# Changing a nanobody against a Fretibacterium toxin-antitoxin repressor

A tryptophan near the N-terminus marks one edge of this site, which continues along a strand and across helices bearing both hydrophobic and charged side chains. The target is a cytotoxic translational repressor of a toxin-antitoxin stability system from Fretibacterium.

Target sequence: MMWTVTVMPTAEKQLARIPNPDKGRILAAIVALEDGIEGRDVRPLAGGRDYRLRVGKWRVLMDVDDENLAIYINRVGPRGDVYK

Starting nanobody: EVQLQASGGGFVQPGGSLRLSCAASGYNIAIYIMGWFRQAPGKEREFVSAIGGFSGGKTYYADSVKGRFTISRDNSKNTVYLQMNSLRAEDTATYYCAPAEFSENLRSESGYKYWGQGTQVTVSS

Predicted structure:
């Protein structure tokens, strides 16, 4: 089952500032979400549809819409900063 | 090293069709905005079409090509296509493809990098 994955403008800019090879690893992990979140290093956040995906030292905050099979990548950043 | 190869150009009569391809190496088109631009002799490079990265990426078209051109992507071949239907003499140009990182200014050539060689499209009777 294929999920529609969209990287939102804030996350676009955050990703651009991340040097390779970490940027490449994060982007590959985001592409893999097209197959869904099952079996991935994903944890729910408090309240609703918010989840975080872990990629090494980096965190990807996302909105998962089960009803429409859509994932919105809202923020990307290091562990301590991404939640602000 | 990022390399982009546009191909599929040629001579075609008005009303005809062509499909351009933009094959990429050195980066993954699944994650980038990919744009098509064109340049006729003596004119500036102008925006034609773009497609956003990831499966949720949107498509964009210049007003002059809407309804006639269709952009698409095949991630398994790392290739972007431009299907051009109902071609007109004013579509004659060298067509170029390039990636961009940001959706901001995707209609401006300044948002794109790694310009490759173009492919010539000539529409004439």
């Amino acid at each position: 089952m294929m999920w529609t994955v969209t990287v939102m403008p804030t996350a676009e800019k955050q990703l651009a500032r991340i040097p390779n090879p970490d940027k490449g690893r994060i982007l590959a992990a985001i592409v893999a979400l097209e197959d869904g979140i099952e079996g991935r290093d994903v944890r729910p956040l408090a309240g609703g549809r918010d989840y975080r995906l872990r990629v090494g030292k980096w965190r990807v905050l996302m909105d998962v819409d089960d009803e429409n099979l859509a994932i919105y990548i809202n923020r990307v950043g290091p562990r301590g900063d991404v939640y602000k | 090293e990022v390399q982009l190869q546009a191909s599929g150009g040629g001579f075609v009569q008005p009303g005809g069709s062509l499909r351009l391809s933009c094959a990429a190496s050195g980066y993954n088109i699944a994650i980038y905005i990919m744009g098509w631009f064109r340049q006729a002799p003596g004119k500036e490079r102008e925006f034609v079409s773009a497609i956003g990265g990831f499966s949720g990426g949107k498509t964009y078209y210049a007003d002059s090509v809407k309804g006639r051109f269709t952009i698409s992507r095949d991630n398994s071949k790392n290739t972007v296509y431009l299907q051009m239907n109902s071609l007109r003499a004013e579509d004659t140009a060298t067509y170029y493809c390039a990636p961009a990182e940001f959706s901001e200014n995707l209609r401006s050539e300044s948002g794109y990098k790694y310009w490759g060689q173009g492919t010539q499209v000539t529409v004439s009777s």

Numbering runs sequentially along each chain, without an antibody scheme. Every structure and outcome here came from a model's prediction, and none from an experiment. Each variant was built on and compared with the best design so far, called the reference.

## 1. F54S/G56V

In the binder's CDR2, Phe54 packed against target Val7, Ile30 and Val31, while Gly56 made a backbone-to-backbone hydrogen bond with target Val5. The F54S/G56V variant was predicted to lose much affinity and was dropped. It had no reliable pose. Serine may have left the hydrophobic patch uncovered, or valine may have crowded the strand.

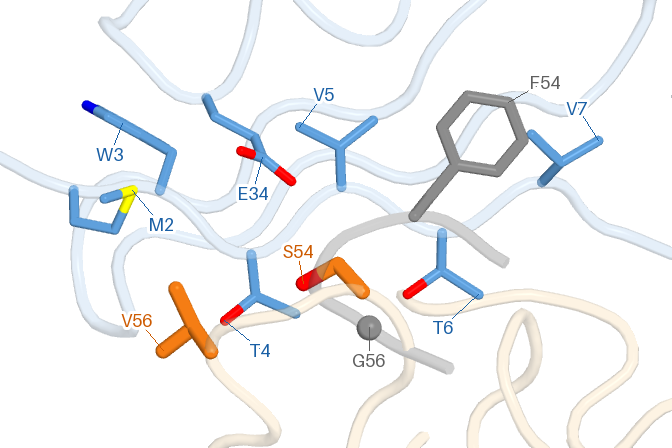
F54S/G56V near target Met2 through Val7 and Glu34, with old side chains gray, new ones orange and target residues blue. Each close-up shows one of several predicted models, with close polar atoms joined by dashes; the discussion ignores those that don't recur across predictions.

## 2. F54I

Here isoleucine alone replaced Phe54, the ring lying against target Val7, Ile30 and Val31. Per the model, F54I probably lowered affinity, so the reference stood. The complex could not be placed confidently. Isoleucine is hydrophobic too, which suggested that the patch also needed the ring's reach or flat shape.

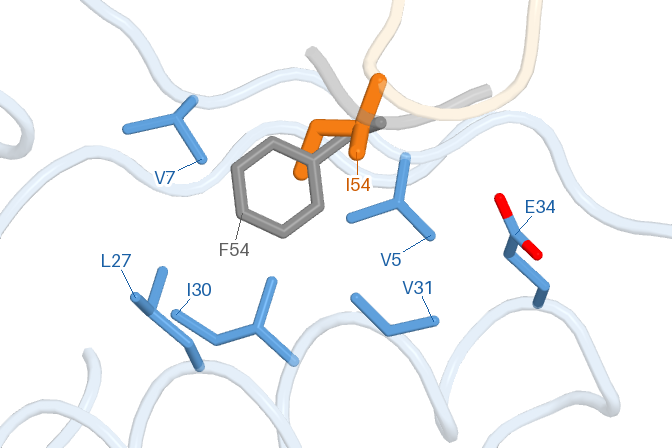
F54I with target Val5, Val7, Leu27, Ile30, Val31 and Glu34.

## 3. I31T/F54L

Binder Ile31, in CDR1, rested on target Leu27, next to the patch covered by Phe54. I31T/F54L was expected to leave the binder less able to bind and was set aside. No dependable pose emerged. Losing the ring again was a plausible cause, though the threonine's share could not be separated.

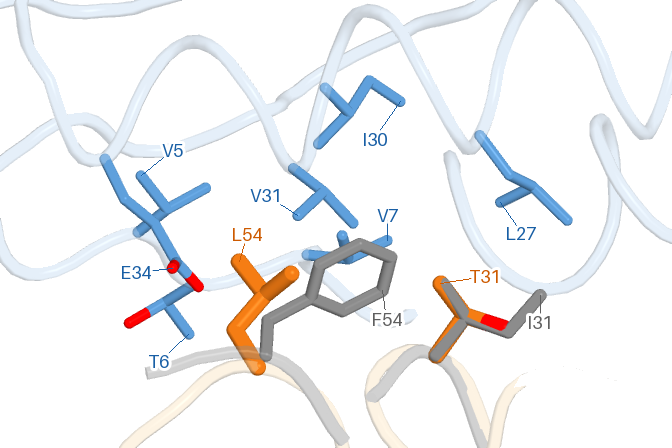
I31T/F54L laid onto the reference pose, near target Val7, Leu27, Ile30 and Val31.

## 4. A30L/F54I

Binder Ala30, in CDR1, had no steady target contact, whereas Phe54 bridged the target's strand and helix. After A30L/F54I, the binder showed a predicted loss in affinity, and neither change was kept. Its placement was uncertain. Extra hydrophobic bulk at position 30 apparently did not make up for the missing ring.

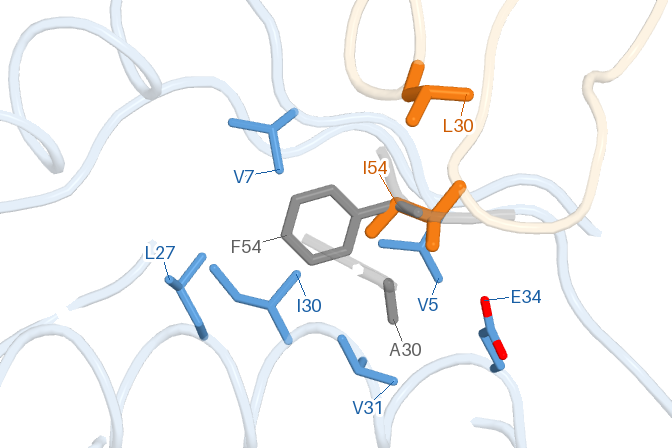
A30L/F54I with target Val5, Val7, Leu27, Ile30, Val31 and Glu34.

## 5. S55P

Binder Ser55, in CDR2, hydrogen-bonded to the backbone of target Trp3 and Val5. It also lay against target Glu34, bonding to it through both backbone and side chain. The S55P variant was predicted to lose affinity and was discarded. The model settled on no trustworthy pose. Proline lacks both a hydroxyl and a backbone NH, so it probably could not sustain this network.

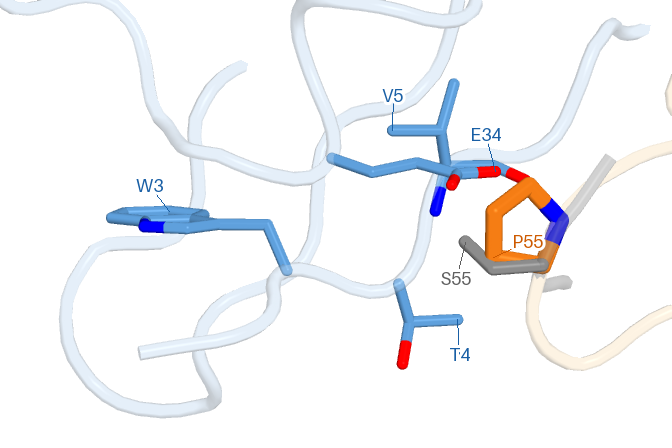
S55P laid onto the reference pose, beside target Trp3, Thr4, Val5 and Glu34.

## 6. G56S/F102W

Binder Gly56 paired with the backbone of target Val5, and Phe102, in CDR3, packed along target Glu12, Lys13 and Ala16. Per the model, G56S/F102W probably lowered affinity sharply, leaving the reference in place. No convincing pose was found. Both changes added bulk, and either could have disturbed a close fit.

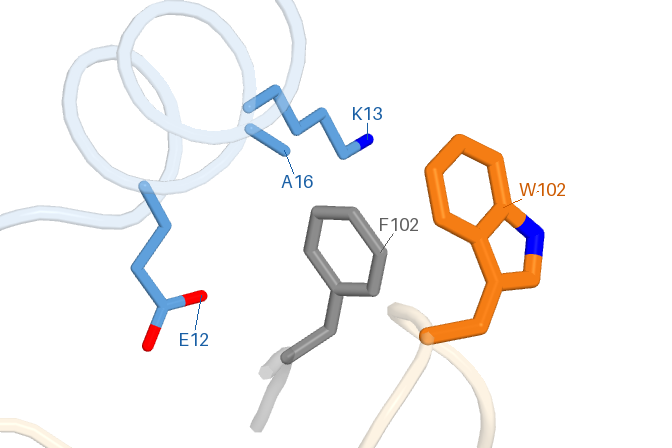
F102W laid onto the reference pose, against target Glu12, Lys13 and Ala16.

## 7. I33H/E104D

Binder Ile33, in CDR1, only grazed target Glu12, while Glu104, in CDR3, formed a salt bridge with target Lys13. I33H/E104D was expected to leave the binder better able to bind, and it became the reference. His33 hydrogen-bonded to Glu12, whereas the shorter Asp104 hardly reached Lys13. A polar partner for the carboxylate may have outweighed the lost salt bridge, but neither change was tested alone.

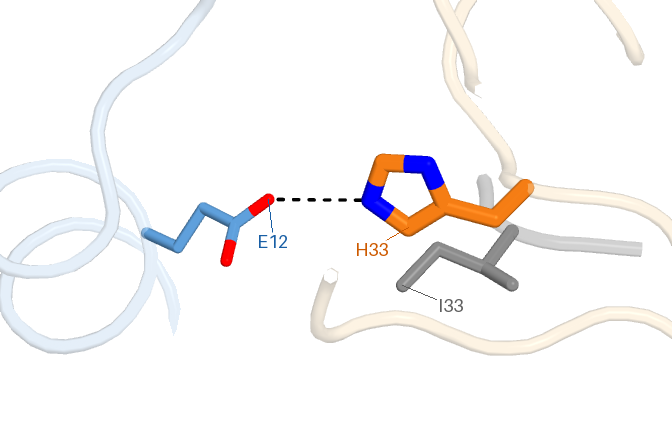
I33H beside target Glu12.

## 8. G53S

Binder Gly53, in CDR2, made only marginal contact with target Val5. After G53S, the binder showed a predicted gain in affinity, and the change was carried forward. Ser53 was just as peripheral to Val5, so contacts did not explain the gain. Serine is less flexible than glycine and might have steadied the loop.

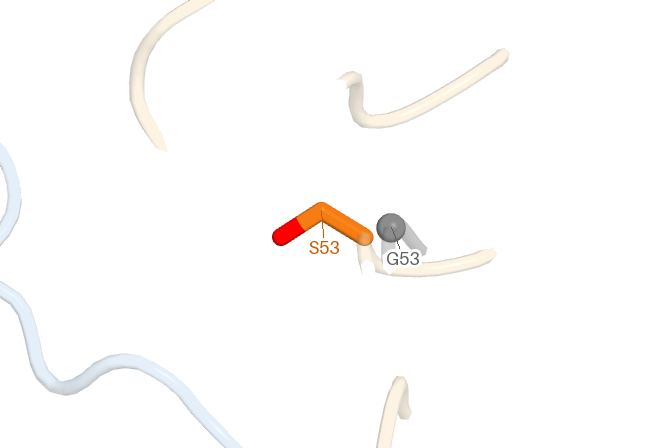
G53S, with no target residue close enough to be drawn.

## 9. I31Y/F54Q

Binder Ile31 and Phe54 together covered target Leu27, Val7, Ile30 and Val31. The I31Y/F54Q variant was predicted to lose a great deal of affinity and was dropped. It yielded no credible pose. Glutamine's polar amide likely suited the hydrophobic patch poorly, and tyrosine may have been too large beside Leu27.

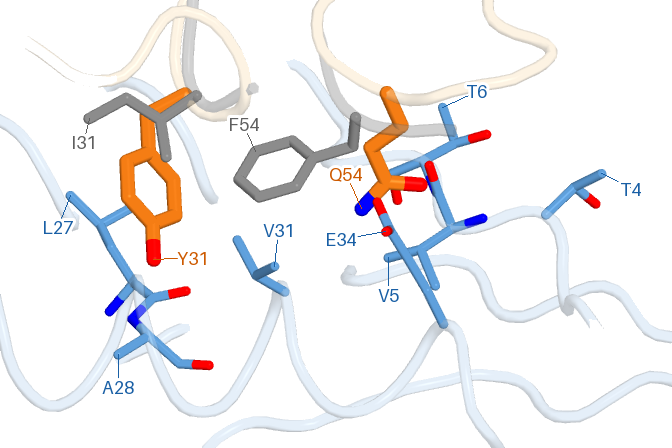
I31Y/F54Q laid onto the reference pose, near target Val5, Leu27, Ala28 and Val31.

## 10. S103Y/D104G

In CDR3, binder Ser103 hydrogen-bonded to target Glu12 through its backbone and hydroxyl, while Asp104 just brushed target Lys13. Per the model, S103Y/D104G probably lowered affinity greatly, and it was not kept. The binding geometry was unresolved. Tyrosine would hold its hydroxyl much farther out than serine, and glycine may have loosened the loop.

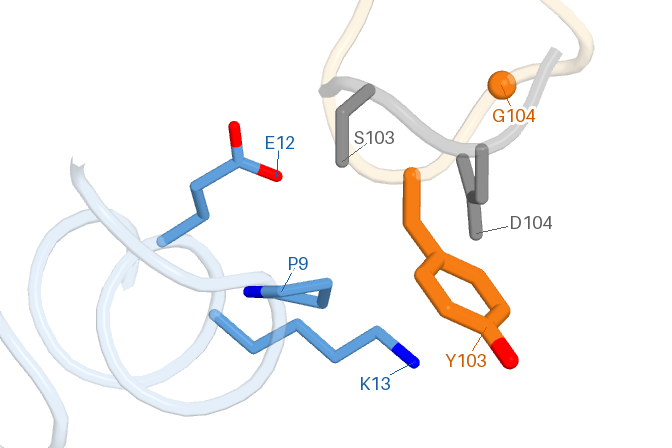
S103Y/D104G laid onto the reference pose, near target Pro9, Glu12 and Lys13.

## 11. G56S/F102L

Binder Gly56 met the target's strand at Val5, and Phe102 lay on the helix at Glu12, Lys13 and Ala16. G56S/F102L was expected to leave the binder far less able to bind, so the reference stood. No pose could be trusted. Serine may have hindered backbone pairing, or leucine may have fitted the helix poorly.

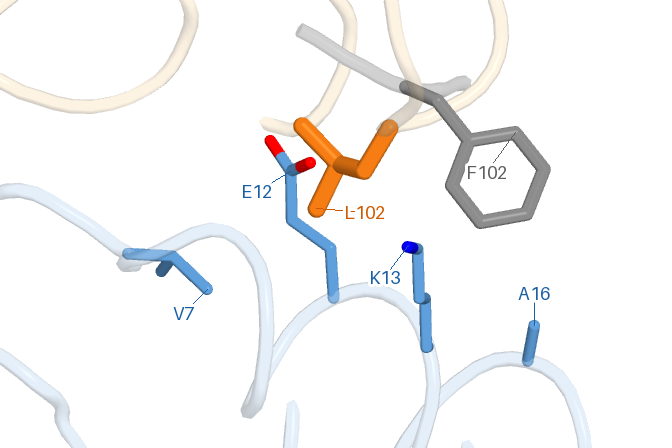
F102L laid onto the reference pose, with target Val7, Glu12, Lys13 and Ala16.

## 12. F54I/E101D

Binder Phe54 occupied the hydrophobic patch, and Glu101, in CDR3, formed a salt bridge with target Lys23. After F54I/E101D, the binder showed a large predicted loss in affinity, and both changes were discarded. The model could not position it reliably. F54I had already been unfavorable alone, and the shorter aspartate may additionally have fallen short of Lys23.

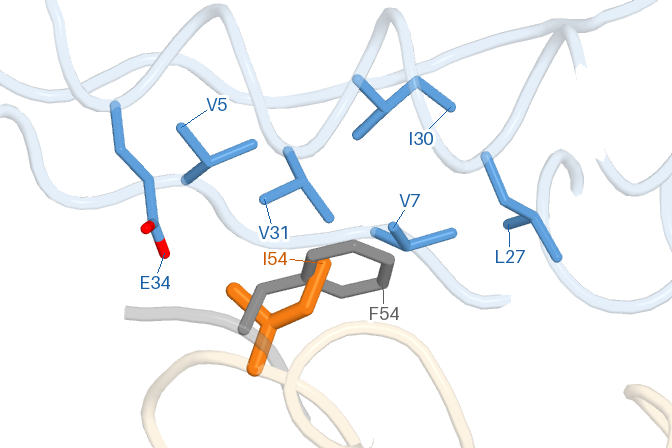
F54I with target Val5, Val7, Leu27, Ile30, Val31 and Glu34.

## 13. G56H/D104E

Binder Gly56 bonded to the backbone of target Val5, while Asp104 scarcely touched target Lys13. The G56H/D104E variant was predicted to lose much affinity and was set aside. It had no well-defined pose. Since glutamate at 104 had been accommodated in the starting design, the likelier cause was histidine's bulk against the strand.

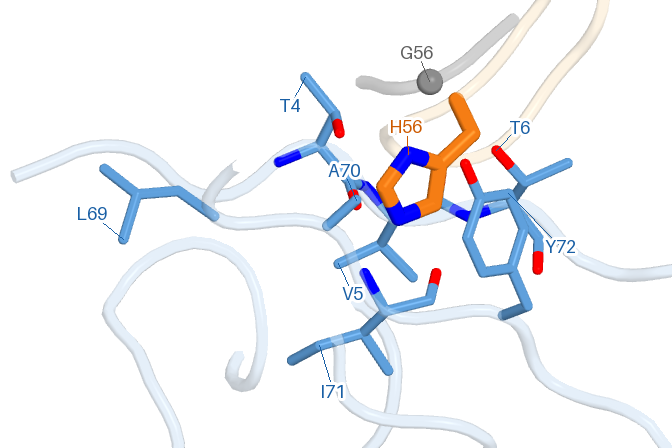
G56H laid onto the reference pose, near target Thr4 through Thr6 and Leu69 through Tyr72.

## 14. I31T/S55T

Binder Ile31 contacted target Leu27. Ser55 bonded to the backbone of target Trp3 and Val5, packed against Glu34, and bonded to that glutamate through its own backbone. Per the model, I31T/S55T probably boosted affinity, making this the new reference. Thr31 still rested on Leu27, and Thr55 kept serine's contacts while also packing against target Met2. Threonine's extra methyl plausibly added that packing without sacrificing the hydroxyl, although neither change was isolated.

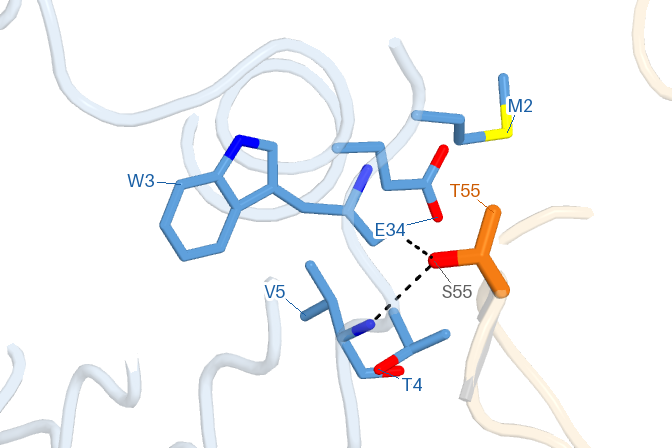
S55T with target Met2, Trp3, Thr4, Val5 and Glu34.

## 15. F102L

Leucine alone replaced binder Phe102, which lay across target Glu12, Lys13 and Ala16. F102L was expected to leave the binder much less able to bind and was not adopted. Leu102 touched Glu12, Leu15 and Ala16 but no longer Lys13. Elsewhere, binder Ser103 lost its side-chain hydrogen bond to Glu12, and Phe54 lost packing against target Val5. The ring therefore seemed to help seat the binder as a whole.

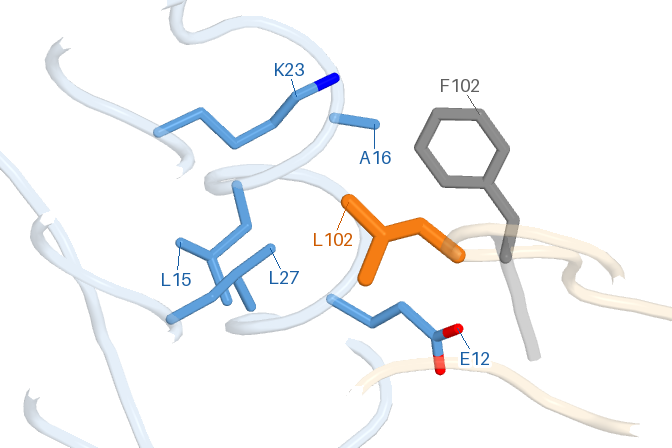
F102L with the old binder laid onto the new pose, near target Glu12, Leu15, Ala16, Lys23 and Leu27.

## 16. E101F/S103K

Binder Glu101 paired with target Lys23, and Ser103 hydrogen-bonded to target Glu12. After E101F/S103K, the binder showed a steep predicted loss in affinity, and the reference stood. No reliable pose was obtained. Phenylalanine could not form the salt bridge, and lysine, despite complementing Glu12 in charge, may have been too long to replace serine.

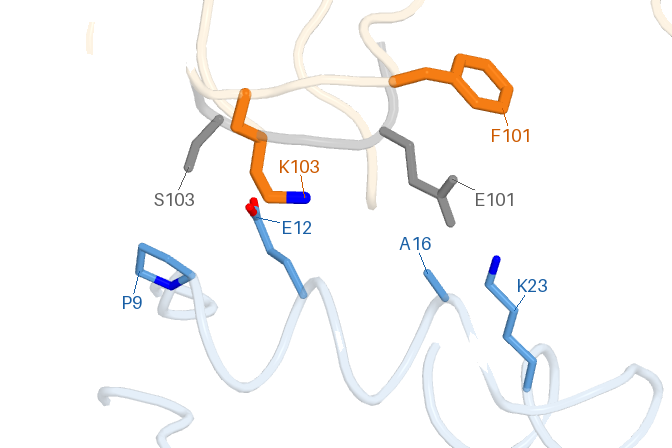
E101F/S103K laid onto the reference pose, near target Pro9, Glu12, Ala16 and Lys23.

## What this target wants from a binder

The best design was variant 14, carrying I31T/I33H/G53S/S55T/E104D. It was predicted to bind far better than the start, with a confidently modelled interface.

Final sequence: EVQLQASGGGFVQPGGSLRLSCAASGYNIATYHMGWFRQAPGKEREFVSAIGSFTGGKTYYADSVKGRFTISRDNSKNTVYLQMNSLRAEDTATYYCAPAEFSDNLRSESGYKYWGQGTQVTVSS

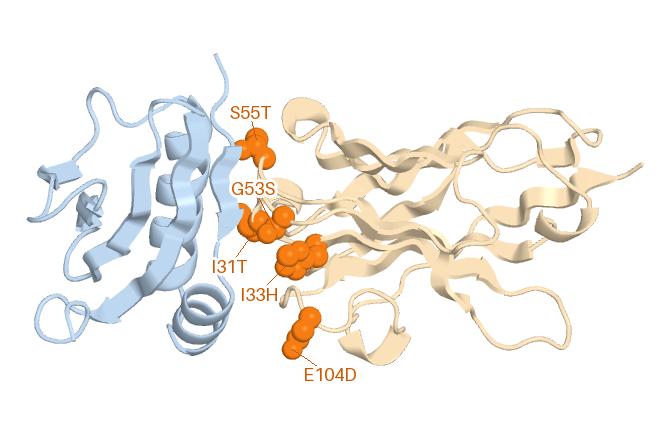
The final complex, with the target pale blue, the binder pale orange and side chains differing from the start as orange spheres.

The predictions favored two phenylalanine anchors in the binder: Phe54 on target Val5, Val7, Ile30 and Val31, and Phe102 along target Glu12, Lys13 and Ala16. A single aliphatic replacement at either position lowered predicted affinity.

Along the target's strand, they favored a small hydroxyl-bearing residue at binder position 55, with a free backbone NH, and glycine at 56. Thr55 engaged target Met2, Trp3, Val5 and Glu34. Serine at 53 helped for reasons the contacts left open, and threonine at 31 sufficed against target Leu27.

Among the charged residues, the favored arrangement gave target Glu12 hydrogen bonds from binder His33 and Ser103, and paired target Lys23 with binder Glu101. The salt bridge from position 104 to target Lys13 appeared dispensable, at least alongside His33.

The predictions argued against replacing either ring or putting proline at 55. They also disfavored any side chain tried at 56, large residues at 103 and replacing Glu101, though that evidence came only from paired changes.